# Side-chain substitutions in a minibinder against a Pseudomonas sporulation protein

The target is a sporulation protein from Pseudomonas.

Target sequence: MRKLMMVMAMLTLAGCGTAFEKAHEAVSQLLENPKTARFTNVRTTDQGNYCGQVKGKDAQGVYGPYRSYAAIPHGDRFEVVIDKDGNDPRVREVCGSAEELLPAVDAAEPGQRWEVRIVSGRNMGSVTDMAARLVENGFVASFVQRDGQTIVYLGPFDSKAEADKERARLMGSRGIESVVMPFSEADKP

Starting binder: SPDENMLRILEEQYDDFAAMLKAAQAKLKADPGDEQAEIDIMQYENEMADIADLYELIQKSMAQ

This is the structural model for those sequences.
């Protein structure tokens, strides 16, 4: 039995020191459970804005999905926004849109197999969040490492019709975006 | 199996983030004003927590 004890030591951070700390405390206060906040894909802009994704636990202690946020400096405070529906114009204006990396699609080959590629951000937090959603909903996911990134997919399937059916099942499970694409046999586990 | 492959990748990623966390902590100690190191510490800790949670979820799923 692998005893990978992923014990996360509780780290205490003084919450009122740096601009970074103030901004992220302010974002956390928008969550139902501020003390449970986790952040991923955190970056800054030239104007001193913070951008990234944030999640927190609901009243039942269950994490929701990562949502994009912006923290925009106003003097010694921050204007903070969380993008609840994935299309908030303020977050997009300040932080831009995250683009997922999709492989170039070659011409279909005889015997072509298919995959359902999960749409996620490029960072590991986004990948692990989507993988957790798949496992929680009873899907069998696979990882592939490409160019320093971990990609999540379902399959491979022997036909596009099978992949399309599985994609439809994912869409019925709410909030799991995906694309049917040719499976690269180099990615076989 | 796909589950065993995912667990292996998660172990490797966890260890990689742990090494990067240690490096970021050293950077912040050497320069307390290093905002990028400050960001990196929080981000790496959160990535490791997410990996740990998924790892546990997959293990429980395999035991069923």
């Amino acid at each position: 039995m692998r005893k990978l004890m992923m014990v996360m030591a509780m780290l205490t951070l003084a919450g009122c020191g740096t601009a970074f700390e103030k901004a992220h405390e302010a974002v956390s206060q928008l969550l139902e459970n501020p003390k449970t906040a986790r952040f991923t894909n955190v970056r800054t802009t030239d104007q001193g804005n913070y951008c990234g994704q944030v999640k927190g636990k609901d009243a039942q202690g269950v994490y929701g999905p990562y949502r994009s946020y912006a923290a925009i400096p106003h003097g010694d405070r921050f204007e903070v926004v969380i993008d609840k529906d994935g299309n908030d114009p303020r977050v997009r204006e300040v932080c831009g849109s995250a683009e997922e990396l999709l492989p170039a699609v070659d011409a279909a080959e005889p015997g072509q197999r298919w995959e359902v590629r999960i749409v996620s951000g490029r960072n590991m937090g986004s990948v692990t969040d989507m993988a957790a959603r798949l496992v929680e909903n009873g899907f069998v996911a696979s990882f592939v490492q490409r160019d320093g990134q971990t990609i999540v997919y379902l399959g491979p399937f022997d036909s596009k019709a099978e992949a399309d059916k599985e994609r439809a099942r994912l869409m019925g499970s709410r909030g799991i975006e995906s694309v049917v694409m040719p499976f690269s046999e180099a990615d076989k586990p | 199996s796909p589950d065993e492959n995912m667990l292996r990748i998660l172990e490797e990623q966890y260890d990689d983030f742990a090494a990067m966390l240690k490096a970021a902590q050293a950077k912040l100690k050497a320069d307390p004003g290093d905002e990028q190191a400050e960001i990196d510490i929080m981000q790496y800790e959160n990535e490791m927590a997410d990996i740990a949670d998924l790892y546990e979820l997959i293990q429980k799923s395999m035991a069923q």

Every structure and outcome here comes from a computational prediction, and none has been measured in an experiment.

## 1. Asp50Leu

With Asp50Leu, in the binder's second helix, predicted affinity falls sharply. Asp50 forms salt bridges with target Arg38 and Lys55 and hydrogen-bonds to target Tyr66. Leucine can do neither, which probably explains why the mutant cannot be placed reliably on the target.

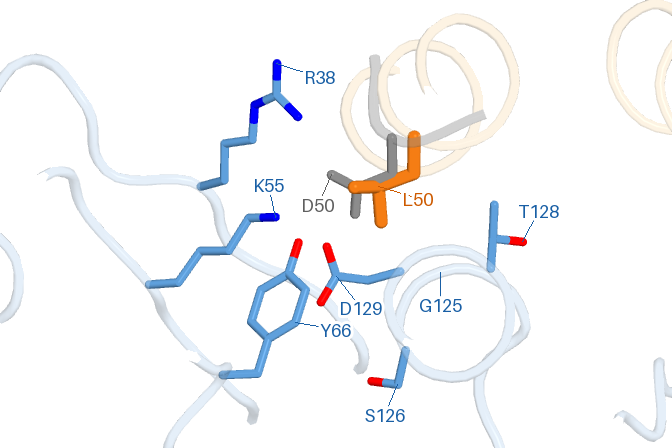
Asp50Leu, with the old side chain in gray, the new one in orange, and target residues including Arg38, Lys55 and Tyr66 in blue. Each close-up shows one of several predicted models, with close polar atoms joined by dashes; the text follows the consensus of the predictions, so the two can differ.

## 2. Glu47Asp

Glu47Asp, on the same helix, leaves computed binding about level. The shorter acid keeps the hydrogen bonds to target Thr40 and the Gly125 backbone but loses contact with target Met124, apparently at little cost. The starting binder remains the best design so far.

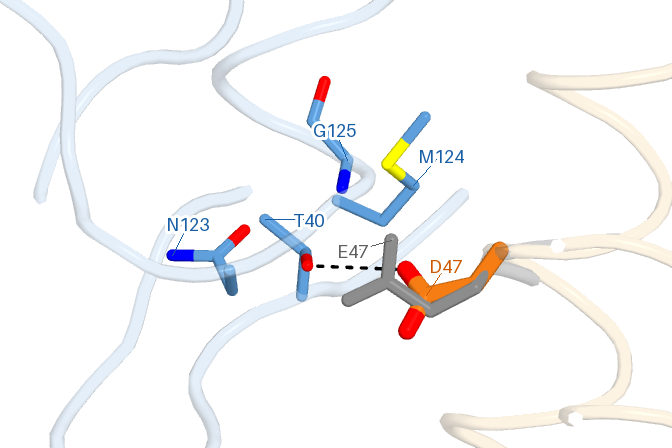
Glu47Asp beside target Thr40, Met124 and Gly125.

## 3. Met48Gln and Asp53Asn

Combining Met48Gln and Asp53Asn sends computed binding far down, leaving no dependable model of the complex. Binder Met48 has no stable target contact, whereas Asp53 forms a salt bridge with target Arg38. Losing that charge is a plausible cause, but the two substitutions cannot be separated here.

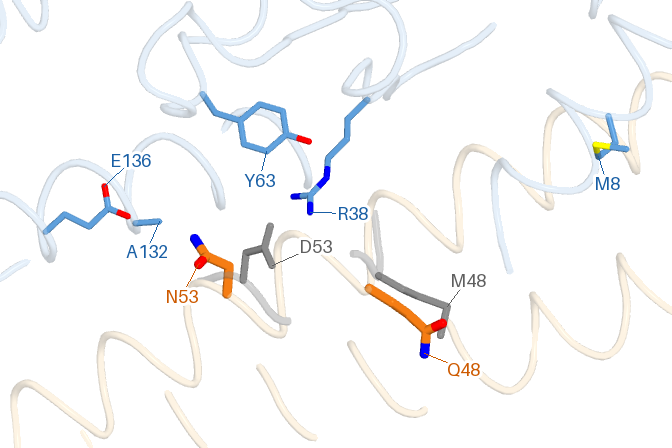
Met48Gln and Asp53Asn, with target residues including Arg38 and Tyr63.

## 4. Met42Phe

Predicted affinity rises with Met42Phe, in the second helix. Methionine lies against target Phe20, His24 and Phe39; phenylalanine keeps those neighbors and also reaches target Val42. Next door, binder Gln43 gains contact with target Thr40 and Val42 and a hydrogen bond to the target's Phe39 backbone. A broad, rigid ring seems to fill this largely aromatic pocket more fully. This mutant becomes the best design so far.

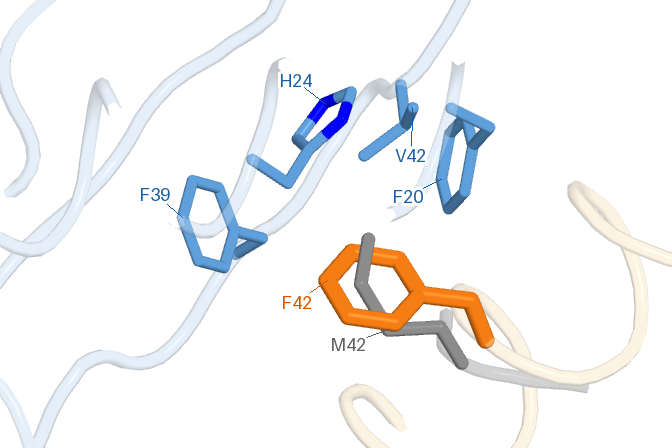
Met42Phe among target Phe20, His24, Phe39 and Val42.

## 5. Asn46His

Asn46His makes no real difference to predicted affinity and is not kept. Both side chains rest against target Arg38 and Phe39 and hydrogen-bond to the latter's backbone, so histidine appears to do the same job.

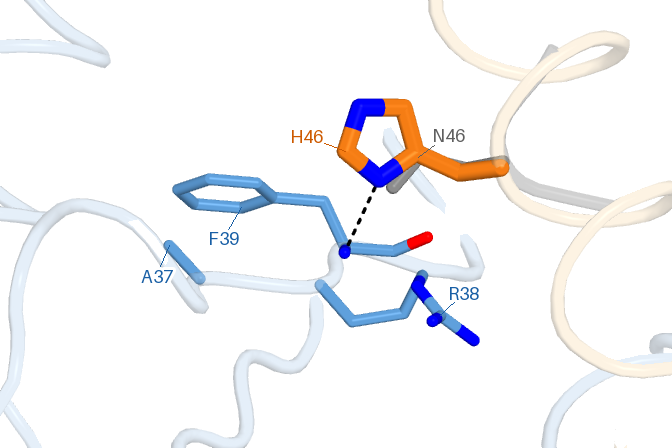
Asn46His next to target Ala37, Arg38 and Phe39.

## 6. Glu38Arg

Computed binding goes down with Glu38Arg. Binder Glu38 sits near target Glu21, so reversing its charge might look helpful. However, arginine loses the hydrogen bond to target Thr18 and the contact with target Phe20, while binder Glu35 stops resting against target Tyr50. These losses probably outweigh any relief from repulsion.

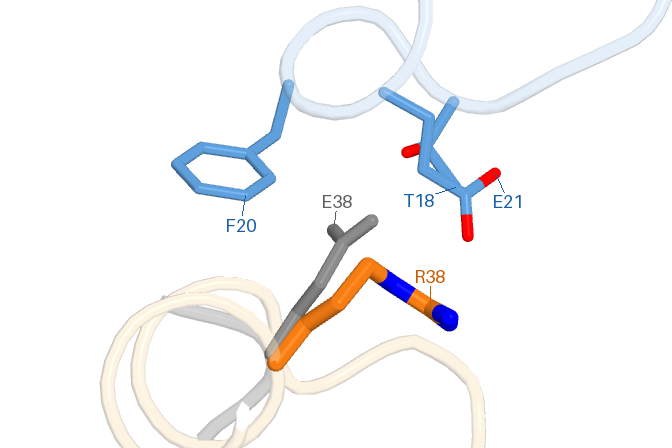
Glu38Arg near target Thr18, Phe20 and Glu21.

## 7. Ala49Leu

Predicted affinity holds steady with Ala49Leu. Either residue touches target Arg38, and the larger side chain finds no new partner. Alanine stays.

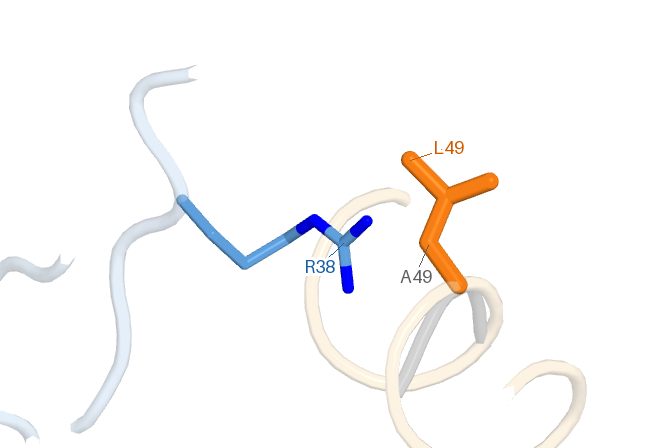
Ala49Leu alongside target Arg38.

## 8. Asp50Gln

Asp50Gln brings a steep fall in predicted affinity, and the binder's position becomes uncertain. Glutamine can still form hydrogen bonds, but it cannot replace the salt bridges to target Arg38 and Lys55. Together with the leucine mutant, this suggests that the site needs aspartate's charge, and perhaps its short reach too.

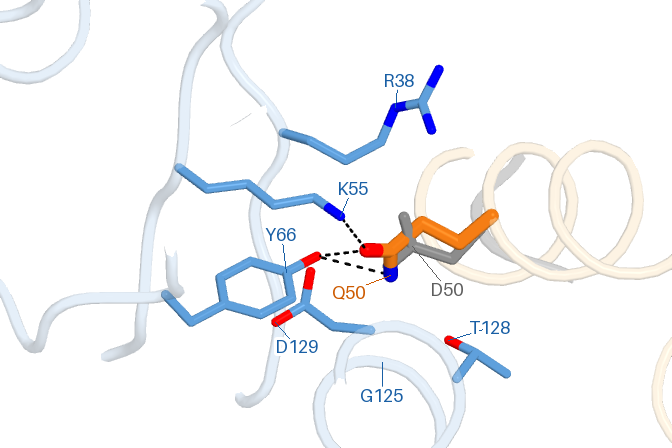
Asp50Gln with target Arg38, Lys55 and Tyr66.

## 9. Gln43Asn

With Gln43Asn, computed binding goes up. Glutamine hydrogen-bonds to the target backbone at Phe39, Asn41 and Val42 and touches target Thr40 and Val42. Asparagine retains only the interactions with Val42, so the contacts do not explain the gain. The best design so far now carries Phe42 and Asn43.

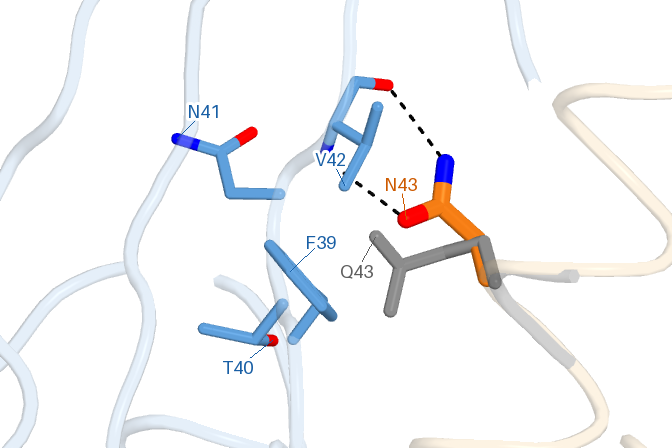
Gln43Asn along target Phe39, Thr40, Asn41 and Val42.

## 10. Gln13Ser and Phe42Leu

Predicted affinity falls when Gln13Ser is paired with Phe42Leu. In the first helix, serine only grazes target Met124, which glutamine lies against, and in the second, leucine misses target Val42. Despite some new contacts elsewhere, the hydrogen bonds from binder Asn5 to the target's Phe143 backbone and from binder Glu38 to target Thr18 disappear. Either smaller side chain could be responsible.

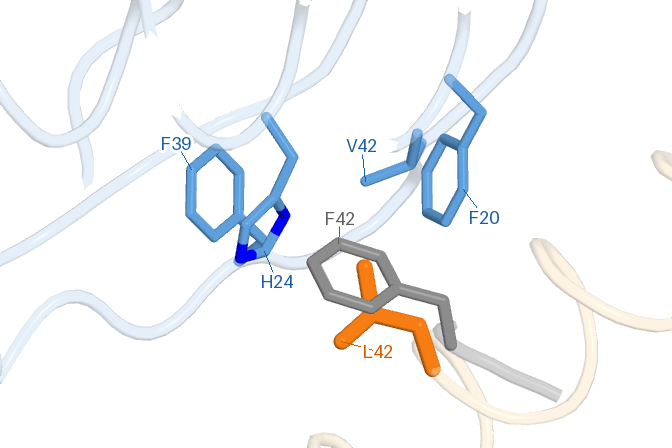
Phe42Leu among target Phe20, His24, Phe39 and Val42.

## 11. Asp53Glu

Asp53Glu takes computed binding down. The salt bridge to target Arg38 survives, so the contacts offer no clear reason. One possibility is that the longer, more flexible glutamate costs more to hold in place.

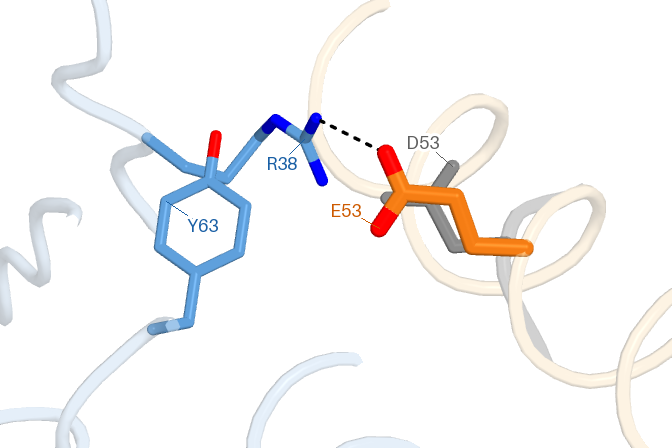
Asp53Glu beside target Arg38 and Tyr63.

## 12. Phe42Ile

Phe42Ile lowers predicted affinity. Isoleucine keeps the contact with target Phe20 but loses His24, Phe39 and Val42. Smaller and branched close to the backbone, it probably leaves much of the pocket unfilled.

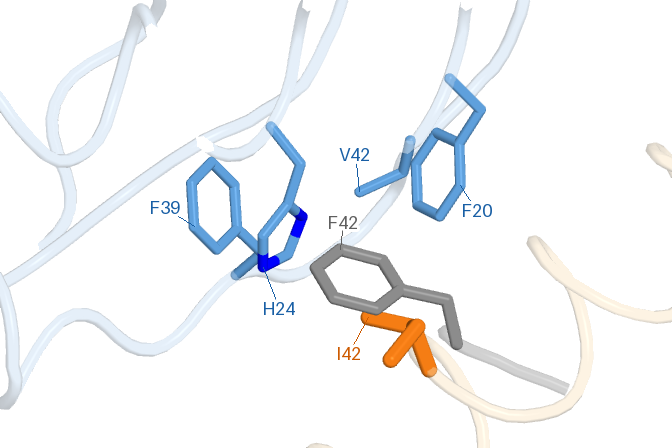
Phe42Ile facing target Phe20, His24, Phe39 and Val42.

## 13. Phe42Val and Asn43Leu

Computed binding drops a long way with Phe42Val plus Asn43Leu. The new valine reaches target Phe20 and His24 but not the target's Phe39 or Val42. Leucine touches target Thr40 and Val42, yet cannot make asparagine's hydrogen bond to the backbone. The binder's first helix also loses contacts along target Ala141 to Phe143. Poorer filling and the missing hydrogen bond may both contribute.

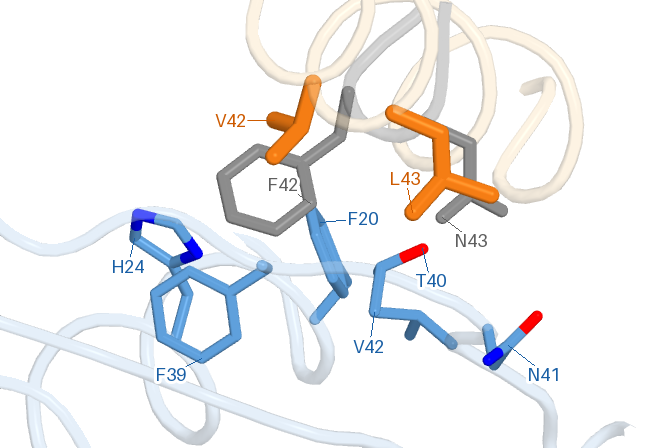
Phe42Val and Asn43Leu, with target Phe20, His24 and Phe39 through Val42.

## 14. Ile39Phe

Ile39Phe causes a large fall in predicted affinity. Binder Ile39 sits against target Phe20 and Val42, and the ring extends further to target Arg43, Thr44 and Tyr50. Meanwhile, binder Glu35 loses both its hydrogen bond and its packing with that tyrosine. The added bulk may crowd out a more useful interaction, so a longer list of neighbors need not mean a better fit.

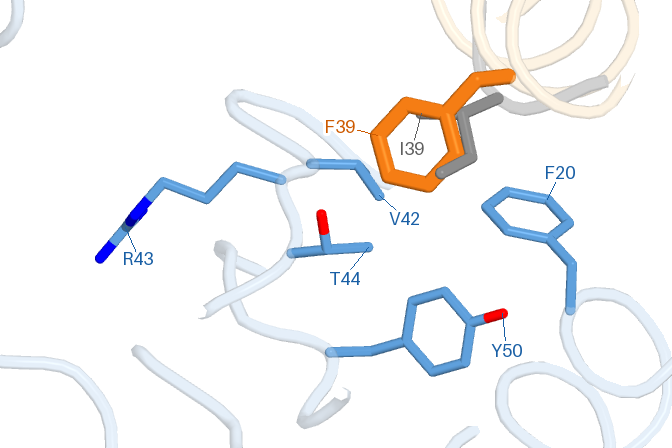
Ile39Phe near target Phe20, Val42, Arg43, Thr44 and Tyr50.

## 15. Phe42Arg

With Phe42Arg, computed binding goes down sharply. Arginine touches target Phe20 and hydrogen-bonds to target His24, but gives up target Phe39 and Val42. Binder Asn5 and Met6 lose contacts as well. A single polar partner is probably poor compensation for putting a charge in a mostly nonpolar pocket.

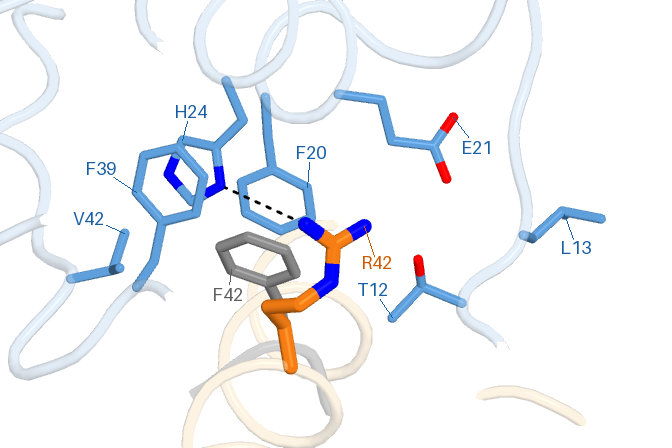
Phe42Arg with target Phe20, Glu21, His24, Phe39 and Val42.

## 16. Leu28Trp and Glu47Asp

Together, Leu28Trp and Glu47Asp raise predicted affinity, and both are kept. Position 28, in the binder's first helix, makes no lasting target contact with either side chain. At binder position 47, a hydrogen bond to target Thr40 replaces the interactions with target Met124 and the Gly125 backbone. These contacts do not readily explain the rise. Glu47Asp alone is neutral in the starting binder, but the background differs here and Leu28Trp is never tested alone, so the credit belongs to the pair.

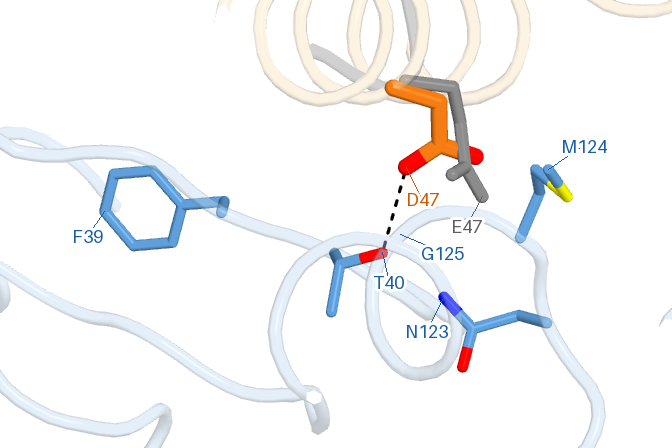
Glu47Asp near target Thr40, Met124 and Gly125.

## The final design and what the target wants

The best design overall carries Leu28Trp, Met42Phe, Gln43Asn and Glu47Asp. Its computed binding is far above that of the starting binder, and its interface is predicted with confidence.

Final binder: SPDENMLRILEEQYDDFAAMLKAAQAKWKADPGDEQAEIDIFNYENDMADIADLYELIQKSMAQ

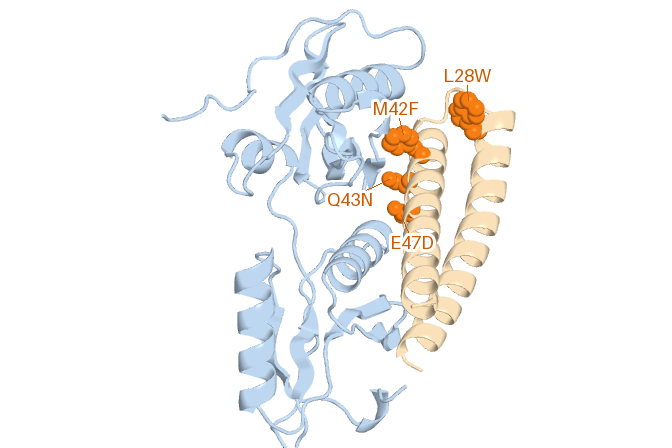
The final complex, with the target in pale blue, the binder in pale orange, and side chains that differ from the start as orange spheres.

The predictions favor a second helix that offers both a nonpolar patch and an acidic one. At binder position 42, phenylalanine suits the pocket of target Phe20, His24, Phe39 and Val42 better than methionine, isoleucine or arginine, and the double mutants with leucine or valine also fare worse. Nearby, binder position 39 does much better with isoleucine than with a bulky phenylalanine, and position 43 does best with a short amide facing the target backbone.

In the acidic patch, the predictions favor binder Asp50 against target Arg38, Lys55 and Tyr66, and binder Asp53 against the same arginine. They argue against neutral replacements at 50, a longer acid at 53 and, further along the helix, arginine in place of binder Glu38.

Binder positions 46, 47 and 49 tolerate histidine, aspartate and leucine respectively, and Trp28 is favored in combination with Asp47. The modelled interface also rests on binder Met6, Ile9 and Leu10 around target Phe143, and binder Leu54 and Leu57 along the target helix bearing Ala132. These nonpolar residues are never varied, so their preferences remain untested.